User: The target is the bacterial protein PZ12b: MKLNLKKSFQKDFDKLLLNGFDDSVLKEVILTLRKKEPLPPPFKDHALKGVWKPYRECHIKPDVLLVYRVKDNVLTLVRLGSHSELF

The starting antibody Fv, numbered sequentially along each chain, is: VH: EVQLVESGGGLVQPGGSLRLSCAASGFTFSLFSMNWVRQAPGKGLEWVGEILNFFGDITTHYAESVKGRFTISRDDSKNSLYLQMNSLKTEDTAVYYCARLLTFGAETGGTIEDFAPWGQGTTVTVSS VL: DIVMTQTPLSLSVTPGQPASISCKSSQSFDSKYELRHINWVLQKPGQSPQRLIYEVSNRVSGVPDRFSGSGSGTDFTLKISRVEAEDVGVYYCMQDLEPYTFGQGTKLEIK

Here is the predicted structure of the unmutated complex.
């Protein structure tokens, strides 16, 4: 599955990395999604609603959410951060 | 202190090739997308292309005006960005800047890494 | 591509007077997500470009508070409340949503 990184995701990720974010879990989540495999239950993966259709979110950490979409064999990464920053 | 230093500019004939380099220092180069931006004499700024390394996936994007002719690469072990320019045209004549264009805001206190300066540029002249 | 259109393309201003530069985008920036992607850049004579404003209205550290940015939708504005001699140069709006485009630039000169 191909990756598409939205600029907002790139901004979010760079900010977190400079603040000491450990990206190892994010890396594993992305690998799992690229294989088209379901995320394990602790990640609380689910579809978003309303203005966020057709995006999904999962919990990289309790306070770090990944907003993403899968369409036409492309994994699009949209946002990465706390609920209050994203919503 | 954050620095970006472009080199490799010069005079080349139409149809020729040239390779530009950008040496980066003072920030963690491997974390960021890097860009080339050019400015033709007396003209405005034009984005040329971007390169990012994300978990081993190299992603590049190019302006339509250079797609297929220009190739961006990076060597993160040397903190270096490159622009290979092939099939050069007279409209490619410009000062070429390397830059970090993406920024993520005041929440980090506007650190020097957020606002890395542009380089001084290197001049490419494509003329018969 | 998202086209950024600036007006005016040049300004001649007496020191101490205000200046206003308009930037119009070919597509709307309405959500909190999209508005993160509007910037202003200054290129002073003989210098490399430098960022002034990010995310529509946020000043880069060290930028004087006489500079302010505003806007939404397709219309964005950079204002200088009192122009000083050091403000001469070319001002560009820039979007970084898809991928990057600059406005044509607005040359500010002292009269």

Model: All structures and binding effects here are computed estimates, untested by experiment.

User: What does VH p.Phe55Ile / VL p.His37Ala do?

Model: It gives a large predicted loss. VH Phe55 in CDR-H2 originally lies against target Phe13, Leu26 and Ile30, and VL His37 in CDR-L1 against target Lys7, Ser8 and Lys11. The variant cannot be placed reliably, but smaller side chains may underfill both sites.

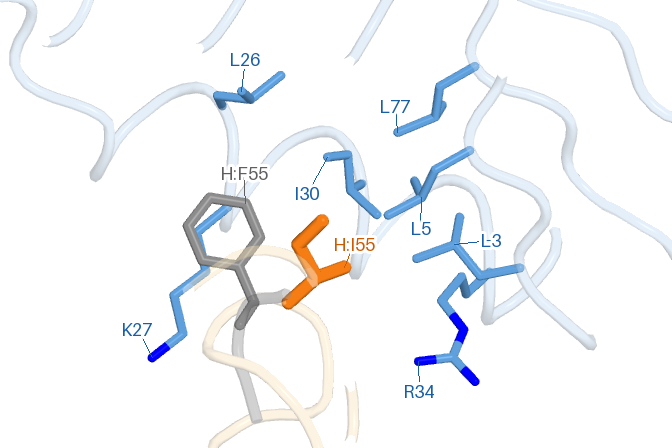
VH p.Phe55Ile, old side chain gray and new orange, with target Leu26 and Ile30 in blue. Here and below, any dashes link polar atoms that lie close in one sampled model; only those that persist from model to model count as bonds in the text.

User: And VH p.Phe32Tyr / VL p.Arg36Thr?

Model: Predicted affinity is essentially unchanged, so neither edit is kept. In CDR-H1, tyrosine only grazes target Asp14, where phenylalanine packed. In CDR-L1, threonine gives up arginine's bonds to target Ser8, Lys11 and Asp12, but removes a positive charge near target Arg79. That relief, plus a new salt bridge from VL Glu55 to target Lys11, may compensate.

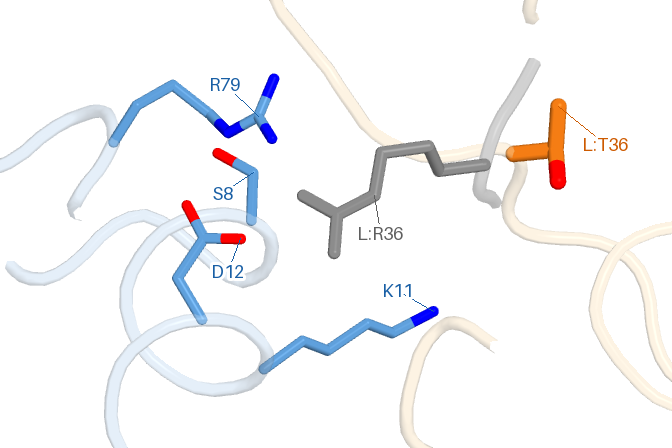
VL p.Arg36Thr with target Ser8, Lys11, Asp12 and Arg79.

User: What about VH p.Leu52Ser / VH p.Phe104Glu / VL p.Lys32Ser / VL p.Tyr33His?

Model: The modelled interaction gets much weaker, with no dependable pose. VH Leu52 had packed against target Gln10, VL Tyr33 against target Ser8 and Arg79, and VH Phe104 against target Asp14, Lys15 and Leu18. Glutamate might be repelled by that aspartate, though no edit is isolated.

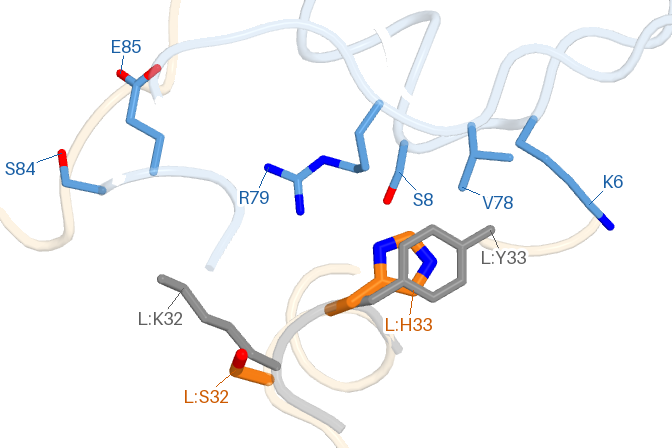
VL p.Lys32Ser / VL p.Tyr33His overlaid on the earlier pose, near target Arg79 and Glu85.

User: How does VH p.Phe54Val / VH p.Phe55Met / VL p.Arg36Glu / VL p.Glu98Trp fare?

Model: It is predicted to destabilize the complex severely, leaving the new contacts uncertain. VH Phe54 normally sits among target Leu3, Leu5, Phe9, Phe13, Ile30 and Leu77. Removing both CDR-H2 rings plausibly leaves this hydrophobic patch poorly covered.

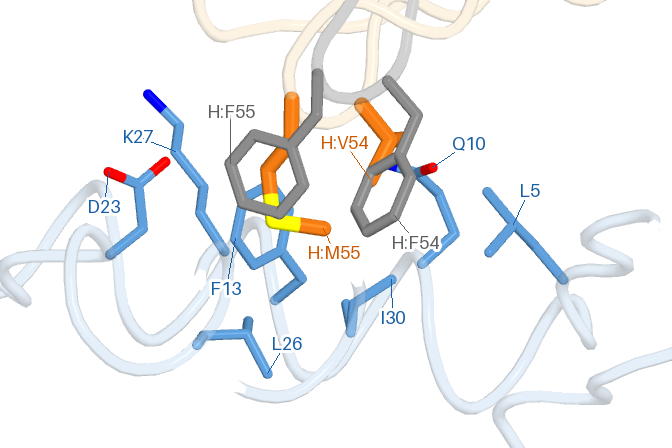
VH p.Phe54Val / VH p.Phe55Met with target Leu5, Phe13 and Ile30.

User: And VH p.Ser33Phe / VH p.Asp57Gly / VL p.Lys32Thr / VL p.Leu97Val?

Model: Predicted affinity is far lower, and no clear arrangement emerges. Glycine cannot keep the salt bridge from VH Asp57 to target Arg34. The other positions made only light contact, although phenylalanine could crowd the spot where VH Ser33 brushed target Gln10.

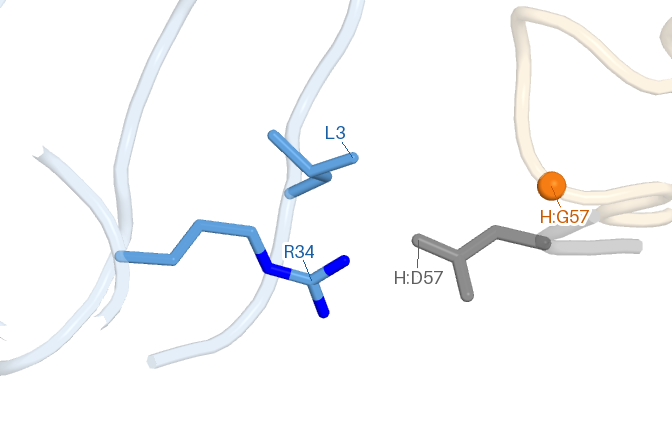
VH p.Asp57Gly overlaid on the earlier pose, near target Leu3 and Arg34.

User: What happens with VH p.Leu31Ile / VH p.Phe55Gly?

Model: The pair is predicted to diminish binding sharply. VH Leu31 had rested on target Leu17, and VH Phe55 on the hydrophobic patch. The variant's placement is unresolved, but glycine removes the ring and may loosen CDR-H2.

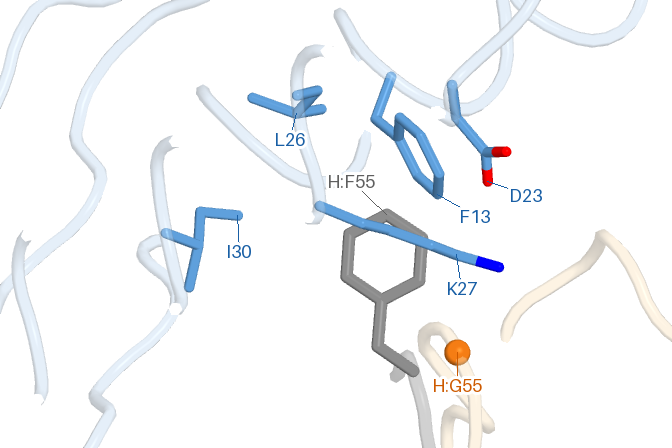
VH p.Phe55Gly with target Phe13, Leu26 and Ile30.

User: And VL p.Asp96Thr / VL p.Tyr100Asp, in CDR-L3?

Model: A large predicted loss follows, without a trustworthy pose. VL Asp96 had formed a salt bridge with target Lys11, while VL Tyr100 lay along target Lys7. Threonine lacks the charge and aspartate the broad ring, so either edit could be responsible.

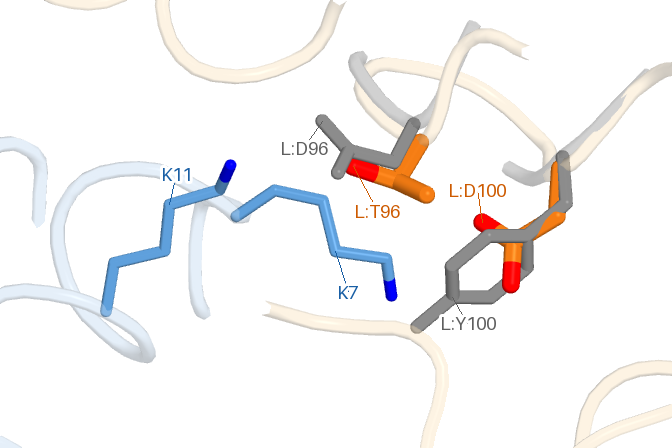
VL p.Asp96Thr / VL p.Tyr100Asp overlaid on the earlier pose, near target Lys7 and Lys11.

User: What about VH p.Phe32Tyr / VH p.Phe54Tyr / VH p.Thr103Gly / VL p.Lys32Leu?

Model: The modelled interaction becomes far weaker, its geometry uncertain. Tyrosine at VH 54 would bring a hydroxyl into nonpolar surroundings. Glycine could also loosen CDR-H3, where VH Thr103 had a backbone hydrogen bond with target Lys11.

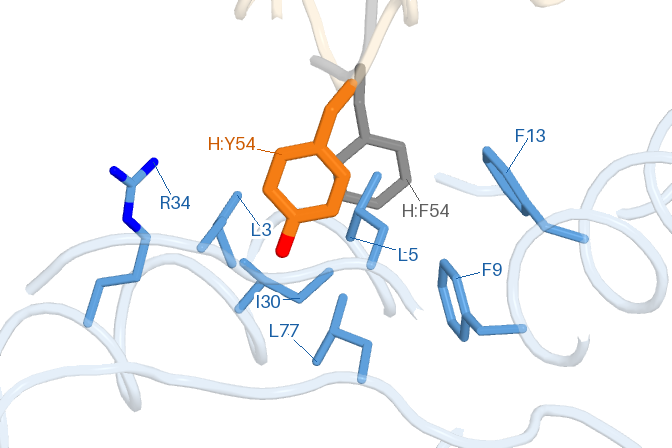
VH p.Phe54Tyr overlaid on the earlier pose, among target Phe9, Phe13 and Leu77.

User: And VH p.Phe54Met / VL p.Tyr33Pro?

Model: Predicted affinity drops steeply, and the new contacts cannot be assigned. Flexible methionine may fill the hydrophobic patch less well than a ring. Proline removes the side chain lying against target Ser8 and Arg79 and could distort CDR-L1.

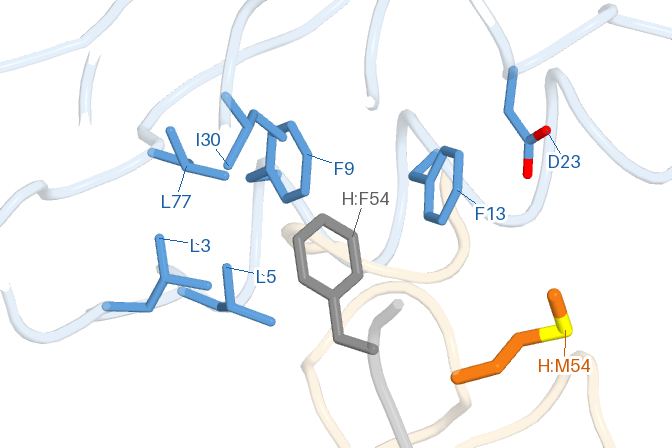
VH p.Phe54Met overlaid on the earlier pose, among target Leu5, Phe9 and Phe13.

User: How about VH p.Leu102Tyr / VL p.Tyr33Phe?

Model: This is predicted to destabilize the complex greatly, with no settled pose. VH Leu102 in CDR-H3 had nestled among target Lys7, Gln10 and Lys11, where tyrosine may be too bulky. The VL edit removes only a hydroxyl, but could contribute.

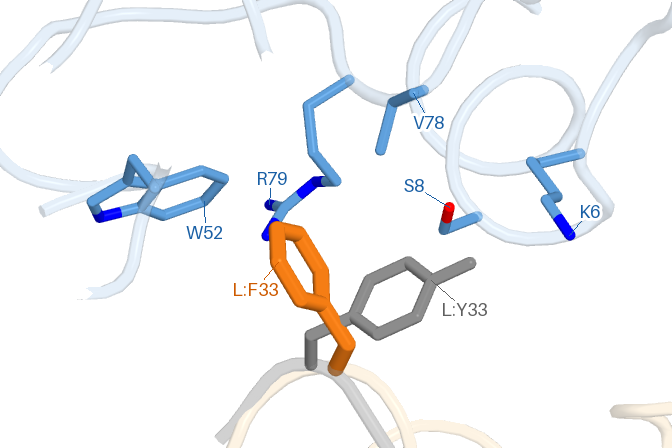
VL p.Tyr33Phe with target Ser8, Trp52 and Arg79.

User: And VH p.Ser33Lys / VH p.Leu102Ile?

Model: Predicted affinity is much lower. Both original residues lay near target Gln10. Lysine would add positive charge near target Lys7 and Lys11, and isoleucine branches closer to the backbone, but without a reliable structure these explanations are tentative.

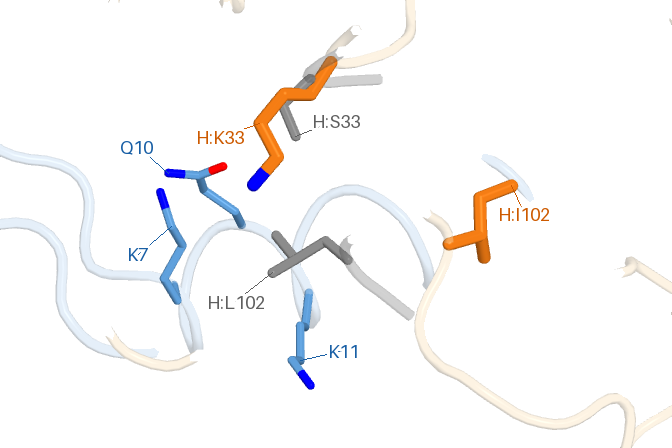
VH p.Ser33Lys / VH p.Leu102Ile overlaid on the earlier pose, near target Lys7, Gln10 and Lys11.

User: What of VH p.Phe32Trp / VH p.Ser33Tyr / VH p.Phe55Arg / VH p.Leu102Ile?

Model: It brings a heavy predicted loss and no convincing placement. Arginine puts a charge where phenylalanine met target Phe13, Leu26 and Ile30. The enlarged CDR-H1 residues and reshaped VH 102 may also fit poorly.

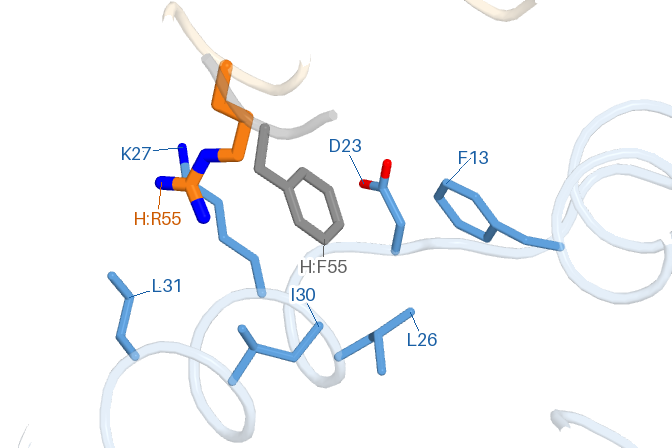
VH p.Phe55Arg overlaid on the earlier pose, near target Phe13, Leu26 and Ile30.

User: And VL p.Arg36Thr / VL p.Leu97Tyr?

Model: This is a predicted gain, and it replaces the start as the working design. VL Leu97 only brushed target Lys7, whereas tyrosine hydrogen-bonds to target Lys6. VL Thr36 keeps the backbone hydrogen bond with target Lys11, shedding arginine's other bonds and its charge near target Arg79. VL Leu35 and Glu55 engage target Lys11 as VL His37 loses its packing. Threonine appeared earlier in a neutral variant, which hints that tyrosine helps but does not isolate it.

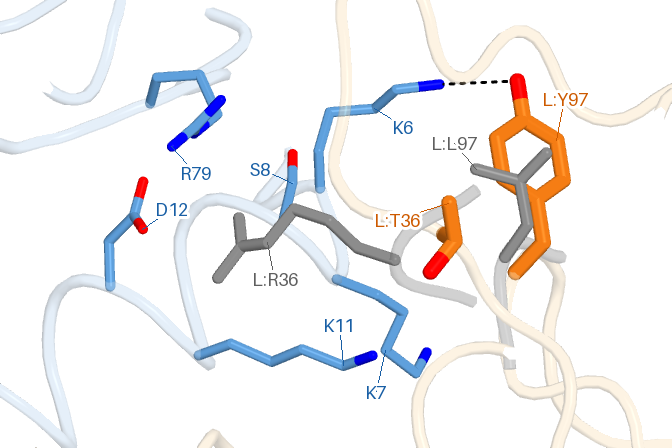
VL p.Arg36Thr / VL p.Leu97Tyr with target Lys6, Lys11 and Arg79.

User: What does VH p.Leu102Tyr / VL p.Asp96Gln do?

Model: It is predicted to diminish binding greatly relative to the working design and is dropped. The pose is uncertain, but both edits probably disturb the fit around target Lys11: glutamine forfeits the salt bridge, and tyrosine may again crowd leucine's site.

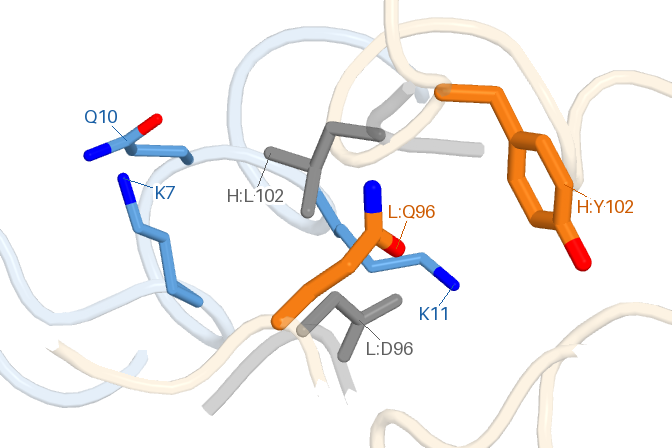
VH p.Leu102Tyr / VL p.Asp96Gln with target Lys7, Gln10 and Lys11.

User: And VH p.Glu113Phe / VL p.Glu34Asp?

Model: Predicted affinity stays about level, so the working design stands. Phenylalanine touches target Leu18, as glutamate did. VL Asp34 turns glancing contacts into a salt bridge with target Lys6 and a hydrogen bond with target Ser8, while VH Thr108 leaves target Lys15. Extra polar bonds need not pay, perhaps because they replace bonds to water.

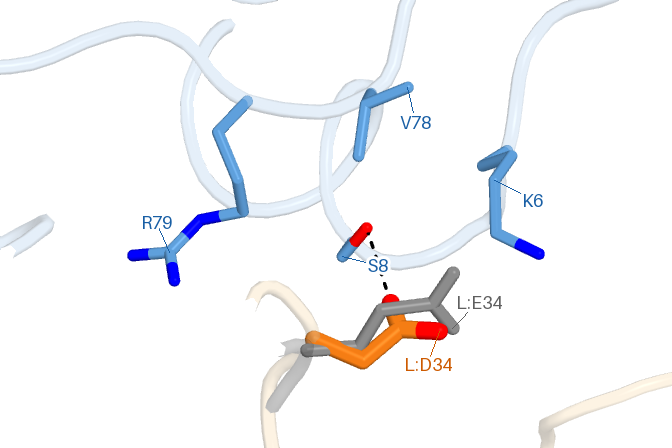
VL p.Glu34Asp with target Lys6 and Ser8.

User: How about VH p.Leu31Tyr / VL p.Lys32Leu?

Model: The modelled interaction gets stronger, and both edits join the working design. VH Tyr31 keeps target Leu17 and also reaches Leu18. VL Leu32 contacts target Val51 and Trp52, where lysine met only Val51. Broader nonpolar packing at either site may outweigh the contacts lost elsewhere with target Lys11, Lys15 and Leu18.

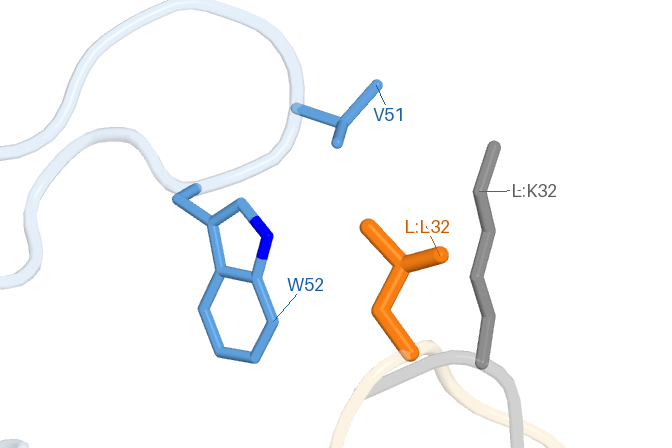
VL p.Lys32Leu with target Val51 and Trp52.

User: And VH p.Leu52Ile / VH p.Phe104Pro / VL p.Tyr33Ser / VL p.Pro99Leu?

Model: Together they are predicted to boost binding, and all are kept. VH Ile52 only skims target Gln10, and VH Pro104 abandons the packing on target Lys11, Asp14, Lys15 and Leu18. VL Ser33 retains a backbone hydrogen bond with target Arg79 but loses the ring's contacts, including target Trp52 and Tyr55. VL Leu99, like proline, grazes target Lys7. Target Lys11 trades its VL Glu55 salt bridge for a hydrogen bond with VL His37. These contacts do not explain the gain.

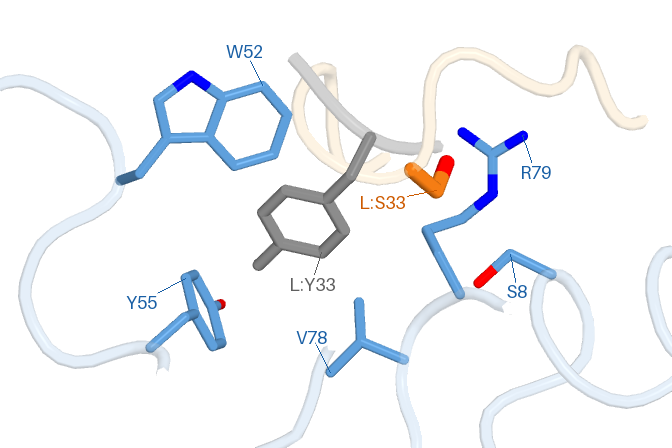
VL p.Tyr33Ser with target Trp52, Tyr55 and Arg79.

User: Which design is best overall?

Model: That last variant, with far higher predicted affinity than the start. It carries VH p.Leu31Tyr / VH p.Leu52Ile / VH p.Phe104Pro / VL p.Lys32Leu / VL p.Tyr33Ser / VL p.Arg36Thr / VL p.Leu97Tyr / VL p.Pro99Leu.

Its sequence is: VH: EVQLVESGGGLVQPGGSLRLSCAASGFTFSYFSMNWVRQAPGKGLEWVGEIINFFGDITTHYAESVKGRFTISRDDSKNSLYLQMNSLKTEDTAVYYCARLLTPGAETGGTIEDFAPWGQGTTVTVSS VL: DIVMTQTPLSLSVTPGQPASISCKSSQSFDSLSELTHINWVLQKPGQSPQRLIYEVSNRVSGVPDRFSGSGSGTDFTLKISRVEAEDVGVYYCMQDYELYTFGQGTKLEIK

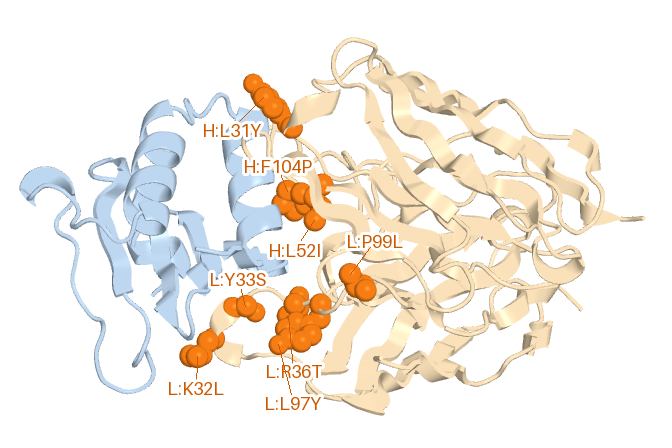
The final complex, target pale blue and binder pale orange, with changed side chains as orange spheres.

User: What does this target want from a binder?

Model: The predictions favor phenylalanines at VH 54 and 55 on the hydrophobic patch around target Phe13, and leucine at VH 102 beside target Gln10. They favor acidic partners for target Lys7, Arg34 and Lys11, supplied by VH Glu50, VH Asp57 and VL Asp96, with VL Tyr100 along target Lys7. Around this core, they favor tyrosine at VH 31 on target Leu17, leucine at VL 32 on target Trp52, and uncharged threonine at VL 36 by target Lys11. The rings at VH 104 and VL 33 can go in some combinations.

They disfavor shrinking the CDR-H2 rings or making them polar, reshaping VH Leu102, enlarging VH Ser33, and neutralizing VH Asp57 or VL Asp96. Every variant combines edits, so each single-position preference remains an inference.